Some protein surfaces offer a binder one obvious greasy pocket. This one doesn't. The site on the BACON domain-containing protein from Chitinophaga cymbidii is mostly β-strand, with oily side chains (V36, F71, V73) set among small polar ones (S70, Q74, S99, S108, T110) and a lysine, K96. Beside them runs a loop carrying I104, V106 and P107. A binder has to cover the oily parts while giving the polar parts suitable partners.

The binder here is a nanobody, changed by one or two edits at a time, with each variant compared against the best design so far, "the reference". Every effect comes from setting one modelled interface against another, so structures and outcomes alike are computed, not measured. Residue numbers simply count along each chain as shown.

Target: MIFSACSKDKDKPSGGNHKVVFKAVGSAGTSISTVVYVDGGGENVTKTDLSGSTWESGELTFSSSVQAISFGVQATGPNASATMKVQIFVDGVMKKESSGTGTILVPSATYYF

Starting nanobody: QVQLQESGGGLEQAGDSLRLSCAASGLTSSNNNMGWFRQAPGKEREFVAYIAWLVGSTYYTNSVKGRFTISRDNAKNTVYLQMNSLKPEDTAVYYCARAKEGIGYSYNEEDYYWGQGTQVTVSS

Computed backbone of the complex, before any changes:
């Protein structure tokens, strides 16, 4: 007897892949110039020549073999009280947040699955 | 937990070079940003050099730009300070610093883990 093994629930991500969003959120007057994210396989994705106080990666898909993800920002602030947050969302849930303050803004975050 | 081990300090003459090392261990944190600060006798601890670990960008106080270089070895979780063209004004205890979780860069000493310091003395 042969049954179809089709899953009845296609909305859940498989245990094999993750949907990830990286976000950077700076206070007024901050200026992001560079972002970097690195998967557990060692591949670097670098975006340069950025501007503005916020940035988002959009939705990215990571293989289940990836054990860690990280995200970092290079930005400047206008004064000592300026802030920059970096956030890692996995499958719609914020898993990590890191902040920097001041005129040098280089926060980063790493999440281990 | 987080431990920082500095090495490489010593007595040098003006114009000489010296390389400091700082090995970090106990790394359960996602924040590997590290730097060097120094404290001369009778003065407050001051920023010298900093490296944003993931991005790789480097920052220097003005008095050391062009003479000092901060670098890293990701595999060893070690940061270096190459100090060239040393001046008597560089005489200080040099402290390695590693940013606490959630800190990119800060002027507040409470935002870092600190090493014990290594003495650099530069005679004229």
């Amino acid at each position: 007897m042969i049954f179809s093994a089709c899953s009845k629930d296609k909305d859940k991500p498989s245990g094999g892949n993750h949907k990830v969003v990286f976000k950077a959120v700076g206070s007024a007057g901050t200026s992001i110039s560079t972002v970097v994210y690195v998967d557990g396989g060692g591949e670097n994705v670098t975006k340069t020549d950025l501007s503005g106080s916020t940035w988002e990666s959009g939705e990215l898909t990571f293989s289940s073999s990836v054990q860690a993800i990280s995200f970092g920002v290079q930005a400047t602030g206008p004064n000592a009280s300026a802030t920059m947050k970096v956030q890692i969302f996995v499958d719609g849930v914020m898993k990590k947040e890191s902040s920097g303050t001041g005129t040098i803004l280089v926060p980063s975050a790493t999440y281990y699955f | 937990q987080v431990q920082l081990q500095e090495s490489g300090g010593g007595l040098e003459q003006a114009g000489d070079s010296l390389r400091l090392s700082c090995a970090a261990s106990g790394l359960t944190s996602s924040n590997n940003n590290m730097g060097w600060f120094r404290q001369a006798p009778g003065k407050e601890r001051e920023f010298v050099a900093y490296i944003a670990w993931l991005v790789g960008s480097t920052y220097y106080t003005n008095s050391v730009k062009g003479r000092f270089t901060i670098s890293r070895d990701n595999a060893k979780n070690t940061v270096y300070l190459q100090m060239n063209s040393l001046k008597p004004e560089d005489t200080a205890v040099y402290y390695c610093a590693r940013a606490k979780e959630g800190i990119g860069y800060s002027y507040n000493e409470e935002d870092y883990y600190w090493g014990q310091g290594t003495q650099v003395t530069v005679s004229s």

In the starting model, the binder's CDR2 does much of the covering: L54 lies over V36, S70, F71 and S108, V55 over G72, V73 and Q74, and Y59 against I104 and V106. Y50 and A52 also meet V106, and S57 meets Q74. From CDR1, N33 hydrogen-bonds to the backbone of V106. In CDR3, Y105 rests on I104, while the backbones of G102 and G104 pair with that of S99.

Which direction does the affinity for the target move with S30N? S30 sits in the binder's CDR1 and has no steady contact with the target. Nowhere; it is predicted to stay put. N30 finds no steady partner either, though V55 now reaches V36. A polar residue replacing another away from the contacts plausibly changes little. The starting design remains the reference.

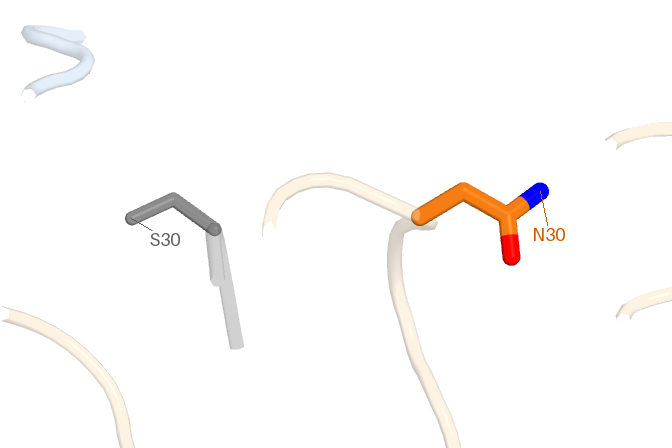
S30N in CDR1, with the old side chain gray and the new one orange; no target residue, which would be blue, is close enough to be drawn. In every panel, a dashed line is a polar contact in that particular model; the description keeps to bonds found in a majority of the models.

Can you tell me whether V55L leaves the binder binding the target better or worse than the reference? V55, in CDR2, covers G72, V73 and Q74. Worse, by the model's estimate. L55 can't be placed with confidence, so its contacts are unclear. Leucine is just as oily but larger, and the extra bulk may not fit. V55 stays.

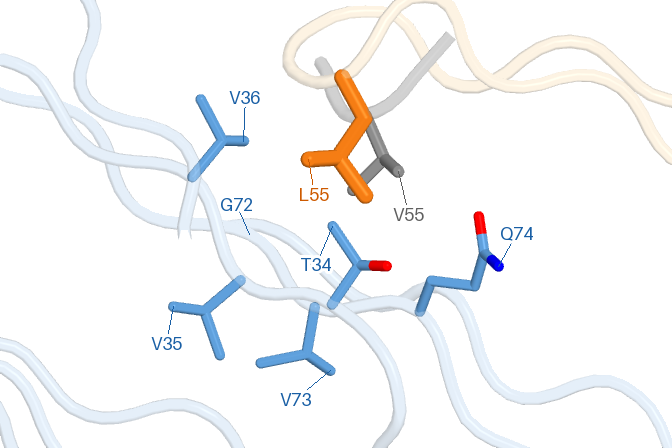
V55L beside target residues V36, G72, V73 and Q74.

Does S57A leave binding unchanged? S57, in CDR2, rests against the target's Q74. No, predicted binding goes up. A57 keeps that contact, and losing a hydroxyl with no recorded hydrogen bond to the target may make it cheaper to bury. Elsewhere, N31 gains a hydrogen bond to S70 and V55 reaches V36, while L54 loses S108 and G104 loses its backbone bond to S99. A57 joins the reference.

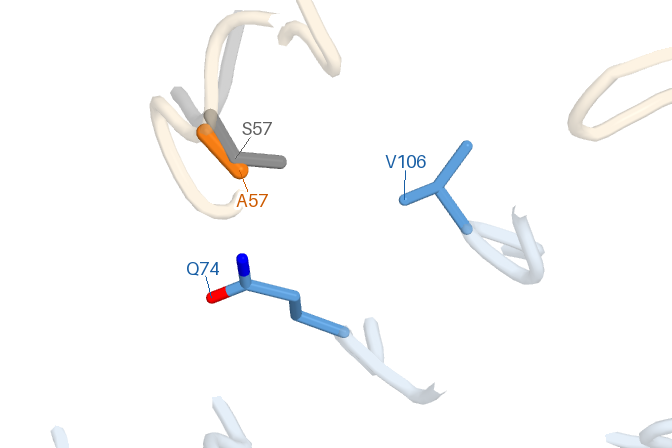
S57A beside target residues Q74 and V106.

What's the binding verdict on S29N? S29, in CDR1, only grazes T110 and Y112 on the target. Indifferent: no real change is predicted. N29 sits more firmly against T110, but one small polar side chain has replaced another, and the firmer contact seems to add little. The reference keeps S29.

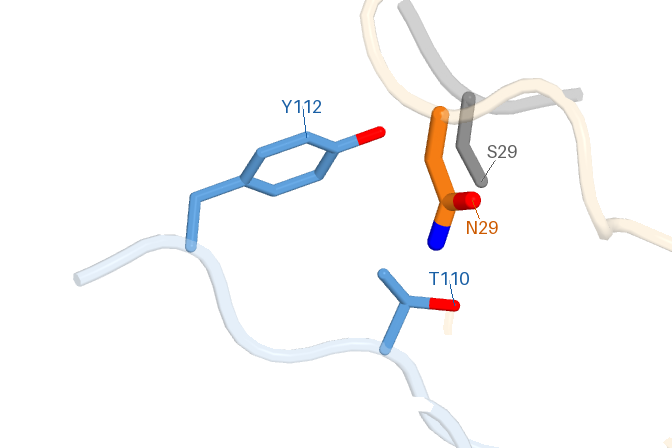
S29N beside target residues T110 and Y112.

I was wondering whether you might tell me if the N31S change makes this binder a weaker binder of the target. N31, in CDR1, hydrogen-bonds to the target's S70. Not weaker, just equivalent, as far as the model can tell. S31 hydrogen-bonds to T110 instead, and G104 regains its backbone bond to S99. Perhaps one polar contact simply makes up for another. N31 stays.

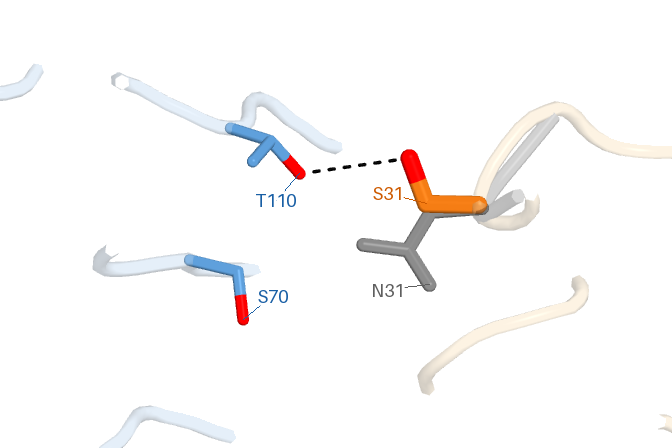
N31S beside target residues S70 and T110.

Which direction does the affinity for the target move with Y105F? In the reference, Y105 of CDR3 makes only light contact with I104 and V106. Upward, the model predicts. F105 settles against I104, and S30 now meets T110, although N31 loses its hydrogen bond to S70. Without the tyrosine's hydroxyl, the ring is less polar, which plausibly suits an isoleucine neighbor. F105 is carried forward with A57.

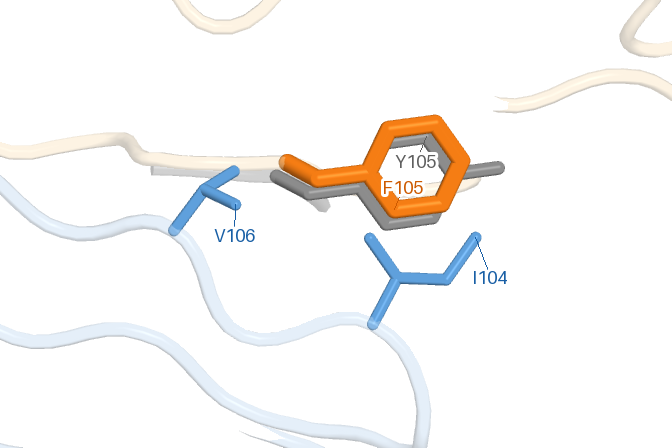
Y105F beside target residues I104 and V106.

Can you tell me whether S29N, now on the updated reference, leaves the binder binding the target better or worse? Here S29 has no steady contact with the target. Neither; predicted binding looks about equal. N29 just reaches Y112, probably too lightly to matter. S29 stays.

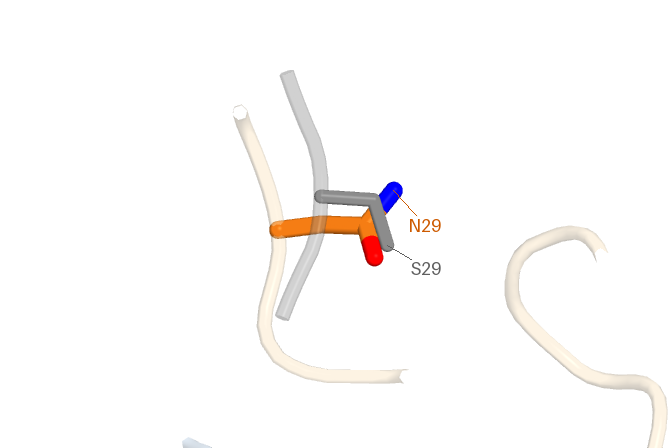
S29N on the updated reference, with no target residue close enough to be drawn.

Does N33K leave binding unchanged? N33, in CDR1, uses its side chain to hydrogen-bond to the backbone of the target's V106. No, predicted binding goes down, and by a large margin. K33 has no reliable position in the model. Lysine is longer and positively charged, so it is a poor stand-in for a compact, neutral asparagine. N33 stays.

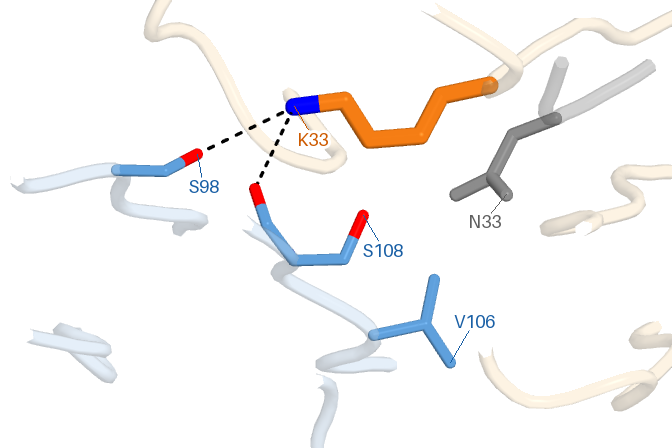
N33K beside target residues S98, V106 and S108.

What's the binding verdict on S30I/F105G? In the reference, S30 touches T110 and F105 rests on I104. Unfavorable: weaker binding is predicted. I30 has no steady contact, and G105 has only faint ones with G100, T101 and I104, even as N31 gains hydrogen bonds to S70 and T110. Glycine has no side chain to cover I104, a likely part of the loss, but the edits came together and can't be separated. Both are dropped.

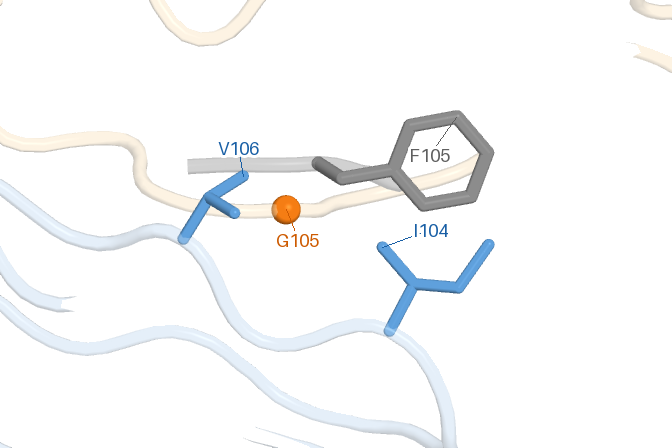
F105G, from the S30I/F105G variant, beside target residues I104 and V106.

I was wondering whether you might tell me if the G104Y/F105L change makes this binder a weaker binder of the target. These are CDR3 neighbors: G104 lies lightly against S99, V106 and P107, and F105 covers I104. Yes, a much weaker binder, according to the prediction. Neither Y104 nor L105 can be placed reliably. A bulky ring where there was only glycine may be hard to fit, but this variant alone can't divide the blame. The reference is unchanged.

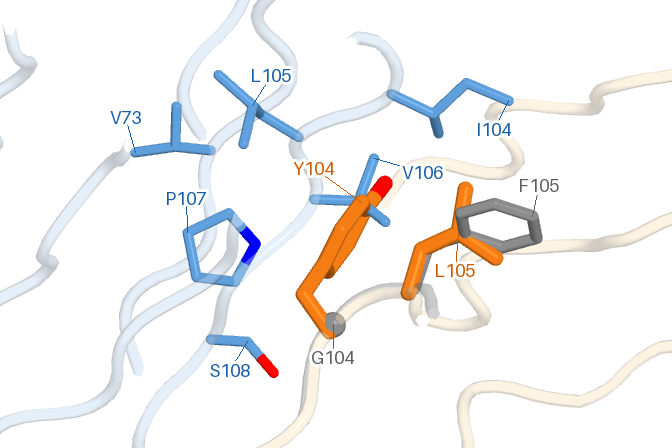
G104Y/F105L laid onto the earlier design's pose, beside target residues I104, V106 and P107.

Which direction does the affinity for the target move with Y59E? Y59, in CDR2, hydrogen-bonds to Q74 and lies against I104 and V106. Sharply downward, in the model's view. E59 still touches I104 but loses V106 and the bond to Q74. N31 picks up hydrogen bonds to S70 and T110, while S30 lets go of T110. A negative charge is a poor substitute for an aromatic ring beside oily residues, which probably outweighs the new polar contacts. Y59 stays.

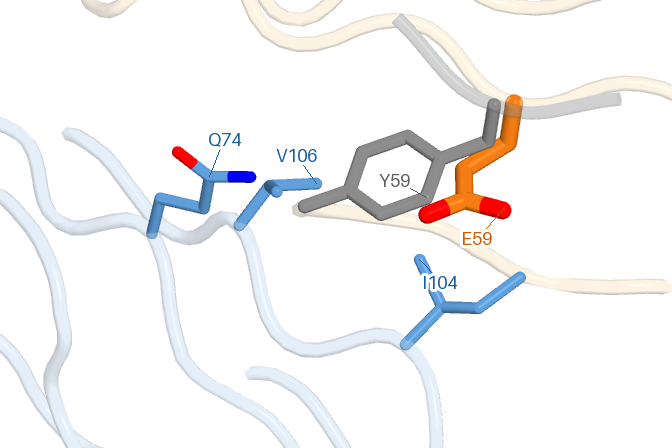
Y59E beside target residues Q74, I104 and V106.

Can you tell me whether L54K leaves the binder binding the target better or worse than the reference? L54, in CDR2, covers V36, S70 and F71. Far worse, the model predicts. K54 has no trustworthy position. Putting a positive charge where an oily side chain met V36 and F71 likely costs more than it returns. L54 stays.

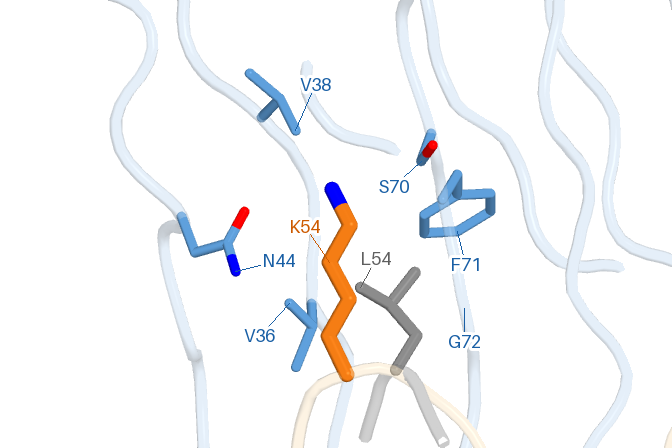
L54K laid onto the earlier design's pose, beside target residues V36, S70 and F71.

Does V55L, tried again on the improved reference, leave binding unchanged? V55 now spans V36, G72, V73 and Q74. No, predicted binding goes down, this time a long way. L55 again lacks a dependable position. The earlier inference still fits: leucine's oiliness is suitable, but its size may not be. V55 stays.

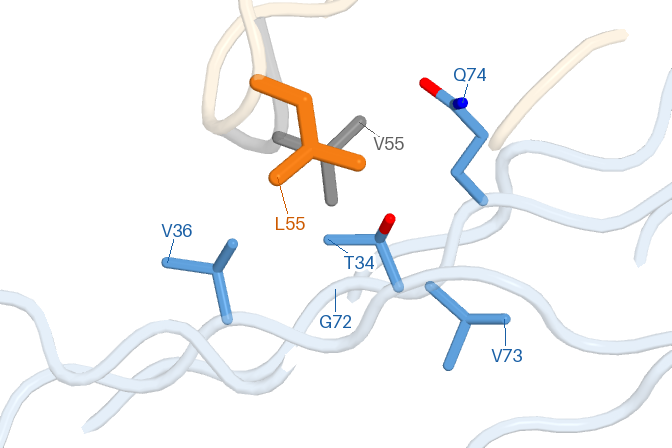
V55L on the improved reference, beside target residues V36, G72, V73 and Q74.

What's the binding verdict on G104F? G104, in CDR3, has light contacts with S99, V106 and P107. Unfavorable: much weaker binding is predicted. F104 can't be placed with confidence. With F105 left alone, this shows that a large aromatic at 104 is enough to hurt the prediction, probably through its bulk. G104 stays.

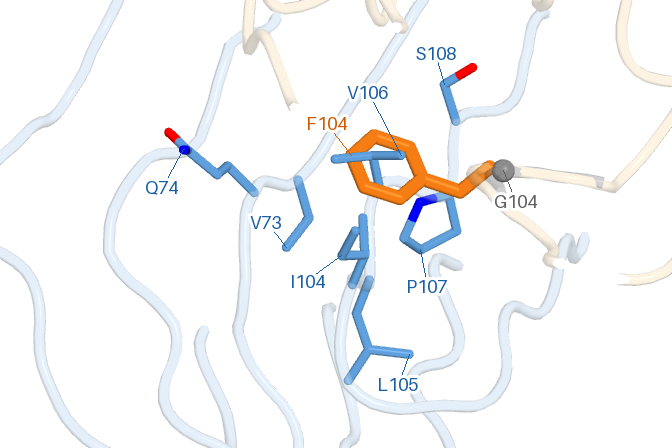
G104F laid onto the earlier design's pose, beside target residues I104, V106 and P107.

I was wondering whether you might tell me if the S29N/I103L change makes this binder a weaker binder of the target. S29 has no steady contact, and I103, in CDR3, only brushes S99. Not weaker; stronger, in fact, by prediction. N29 grazes Y112, L103 lightly meets V106 and P107, and G102 gains a backbone hydrogen bond to S108, while S30 loses T110. S29N alone made no real difference on this same reference, so the gain seems to need I103L, either by itself or paired with N29. Such light contacts don't fully explain it. Both edits are carried forward.

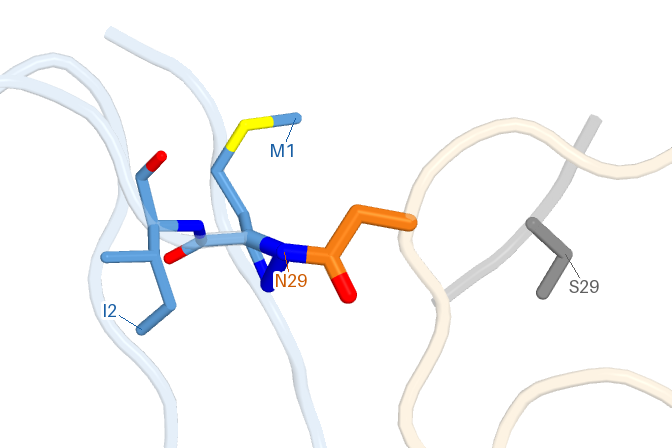
S29N, from the S29N/I103L variant, with the old binder laid onto the new pose, beside target residues M1 and I2.

Which direction does the affinity for the target move with V55T? V55 still covers V36, G72, V73 and Q74. Downward, and far, the model predicts. T55 hydrogen-bonds to Q74, but the broad oily contact is gone, and so is Y59's bond to Q74. Threonine is close to valine in size but more polar, so size is probably not all that matters here. V55 stays.

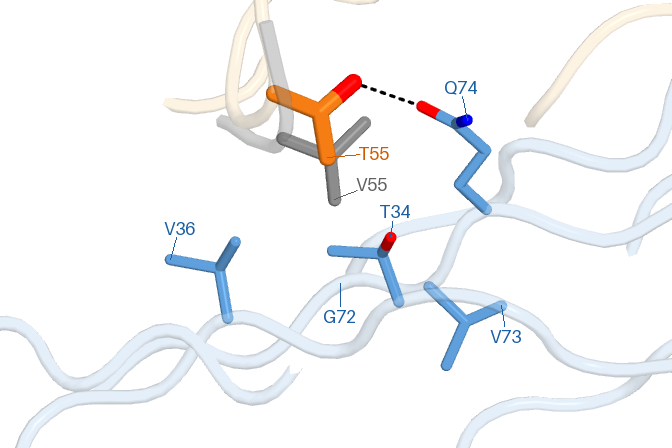
V55T beside target residues V36, G72, V73 and Q74.

Can you tell me whether N29S/V55F leaves the binder binding the target better or worse than the reference? N29 grazes Y112, and V55 covers V36, G72, V73 and Q74. Far worse, by prediction. Neither S29 nor F55 has a reliable position. Phenylalanine's bulk is a likely problem, given how V55L fared, but the edits weren't separated. The reference stands.

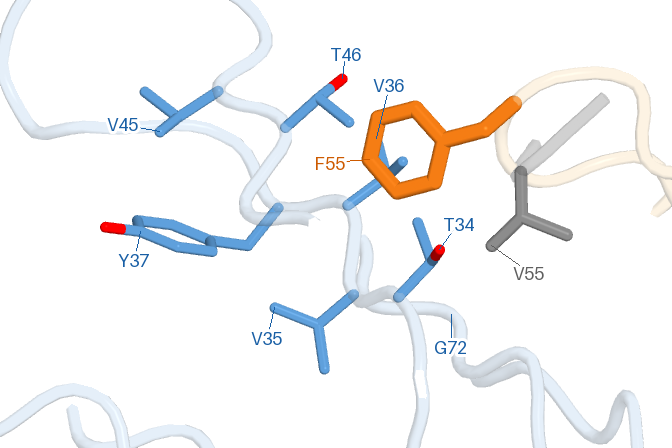
V55F, from the N29S/V55F variant, laid onto the earlier design's pose, beside target residues V36, Y37 and G72.

That leaves the variant carrying S29N, S57A, I103L and Y105F as the best overall, with predicted binding far better than the start.

Final nanobody: QVQLQESGGGLEQAGDSLRLSCAASGLTNSNNNMGWFRQAPGKEREFVAYIAWLVGATYYTNSVKGRFTISRDNAKNTVYLQMNSLKPEDTAVYYCARAKEGLGFSYNEEDYYWGQGTQVTVSS

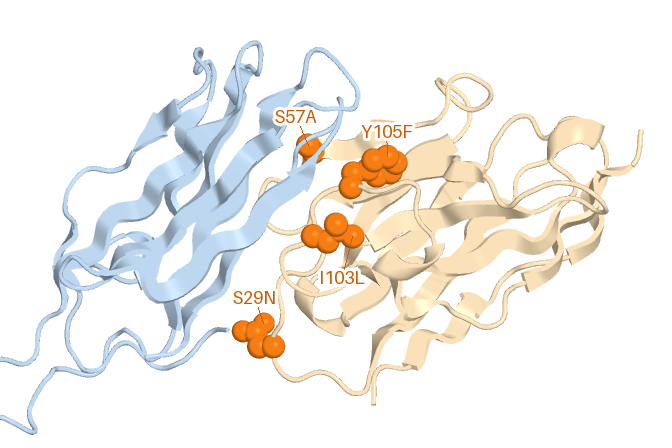
The whole final complex, with the target pale blue, the binder pale orange, and the side chains that differ from the start shown as orange spheres.

What does this target want from a binder? The predictions favor an oily CDR2 surface. Valine at 55 is the most closely tested choice: leucine looks too big and threonine too polar, while phenylalanine fared badly alongside another edit. Keep L54 oily over S70 and F71; lysine there is costly. Y59 should keep its ring against I104 and V106 and its bond to Q74, not give way to glutamate. At 57, small alanine is favored over serine.

In CDR1, N33 earns its place through its bond to the backbone of V106, and lysine can't replace it. Positions 29, 30 and 31 tolerate swaps between serine and asparagine, so they are unlikely places to look for large gains.

In CDR3, keep glycine at 104, where bulk is predicted to hurt, and phenylalanine at 105 to cover I104. Glycine and leucine at 105 appeared only in weaker variants that also carried other edits, so the case against them is less certain. Leucine at 103 looks helpful, though it was never tested alone. The final model also pairs the binder's E101 with the target's K96 in a salt bridge, a sensible match of charges that no edit tested. Above all, avoid placing charge against the oily patches or bulk where the fit is close.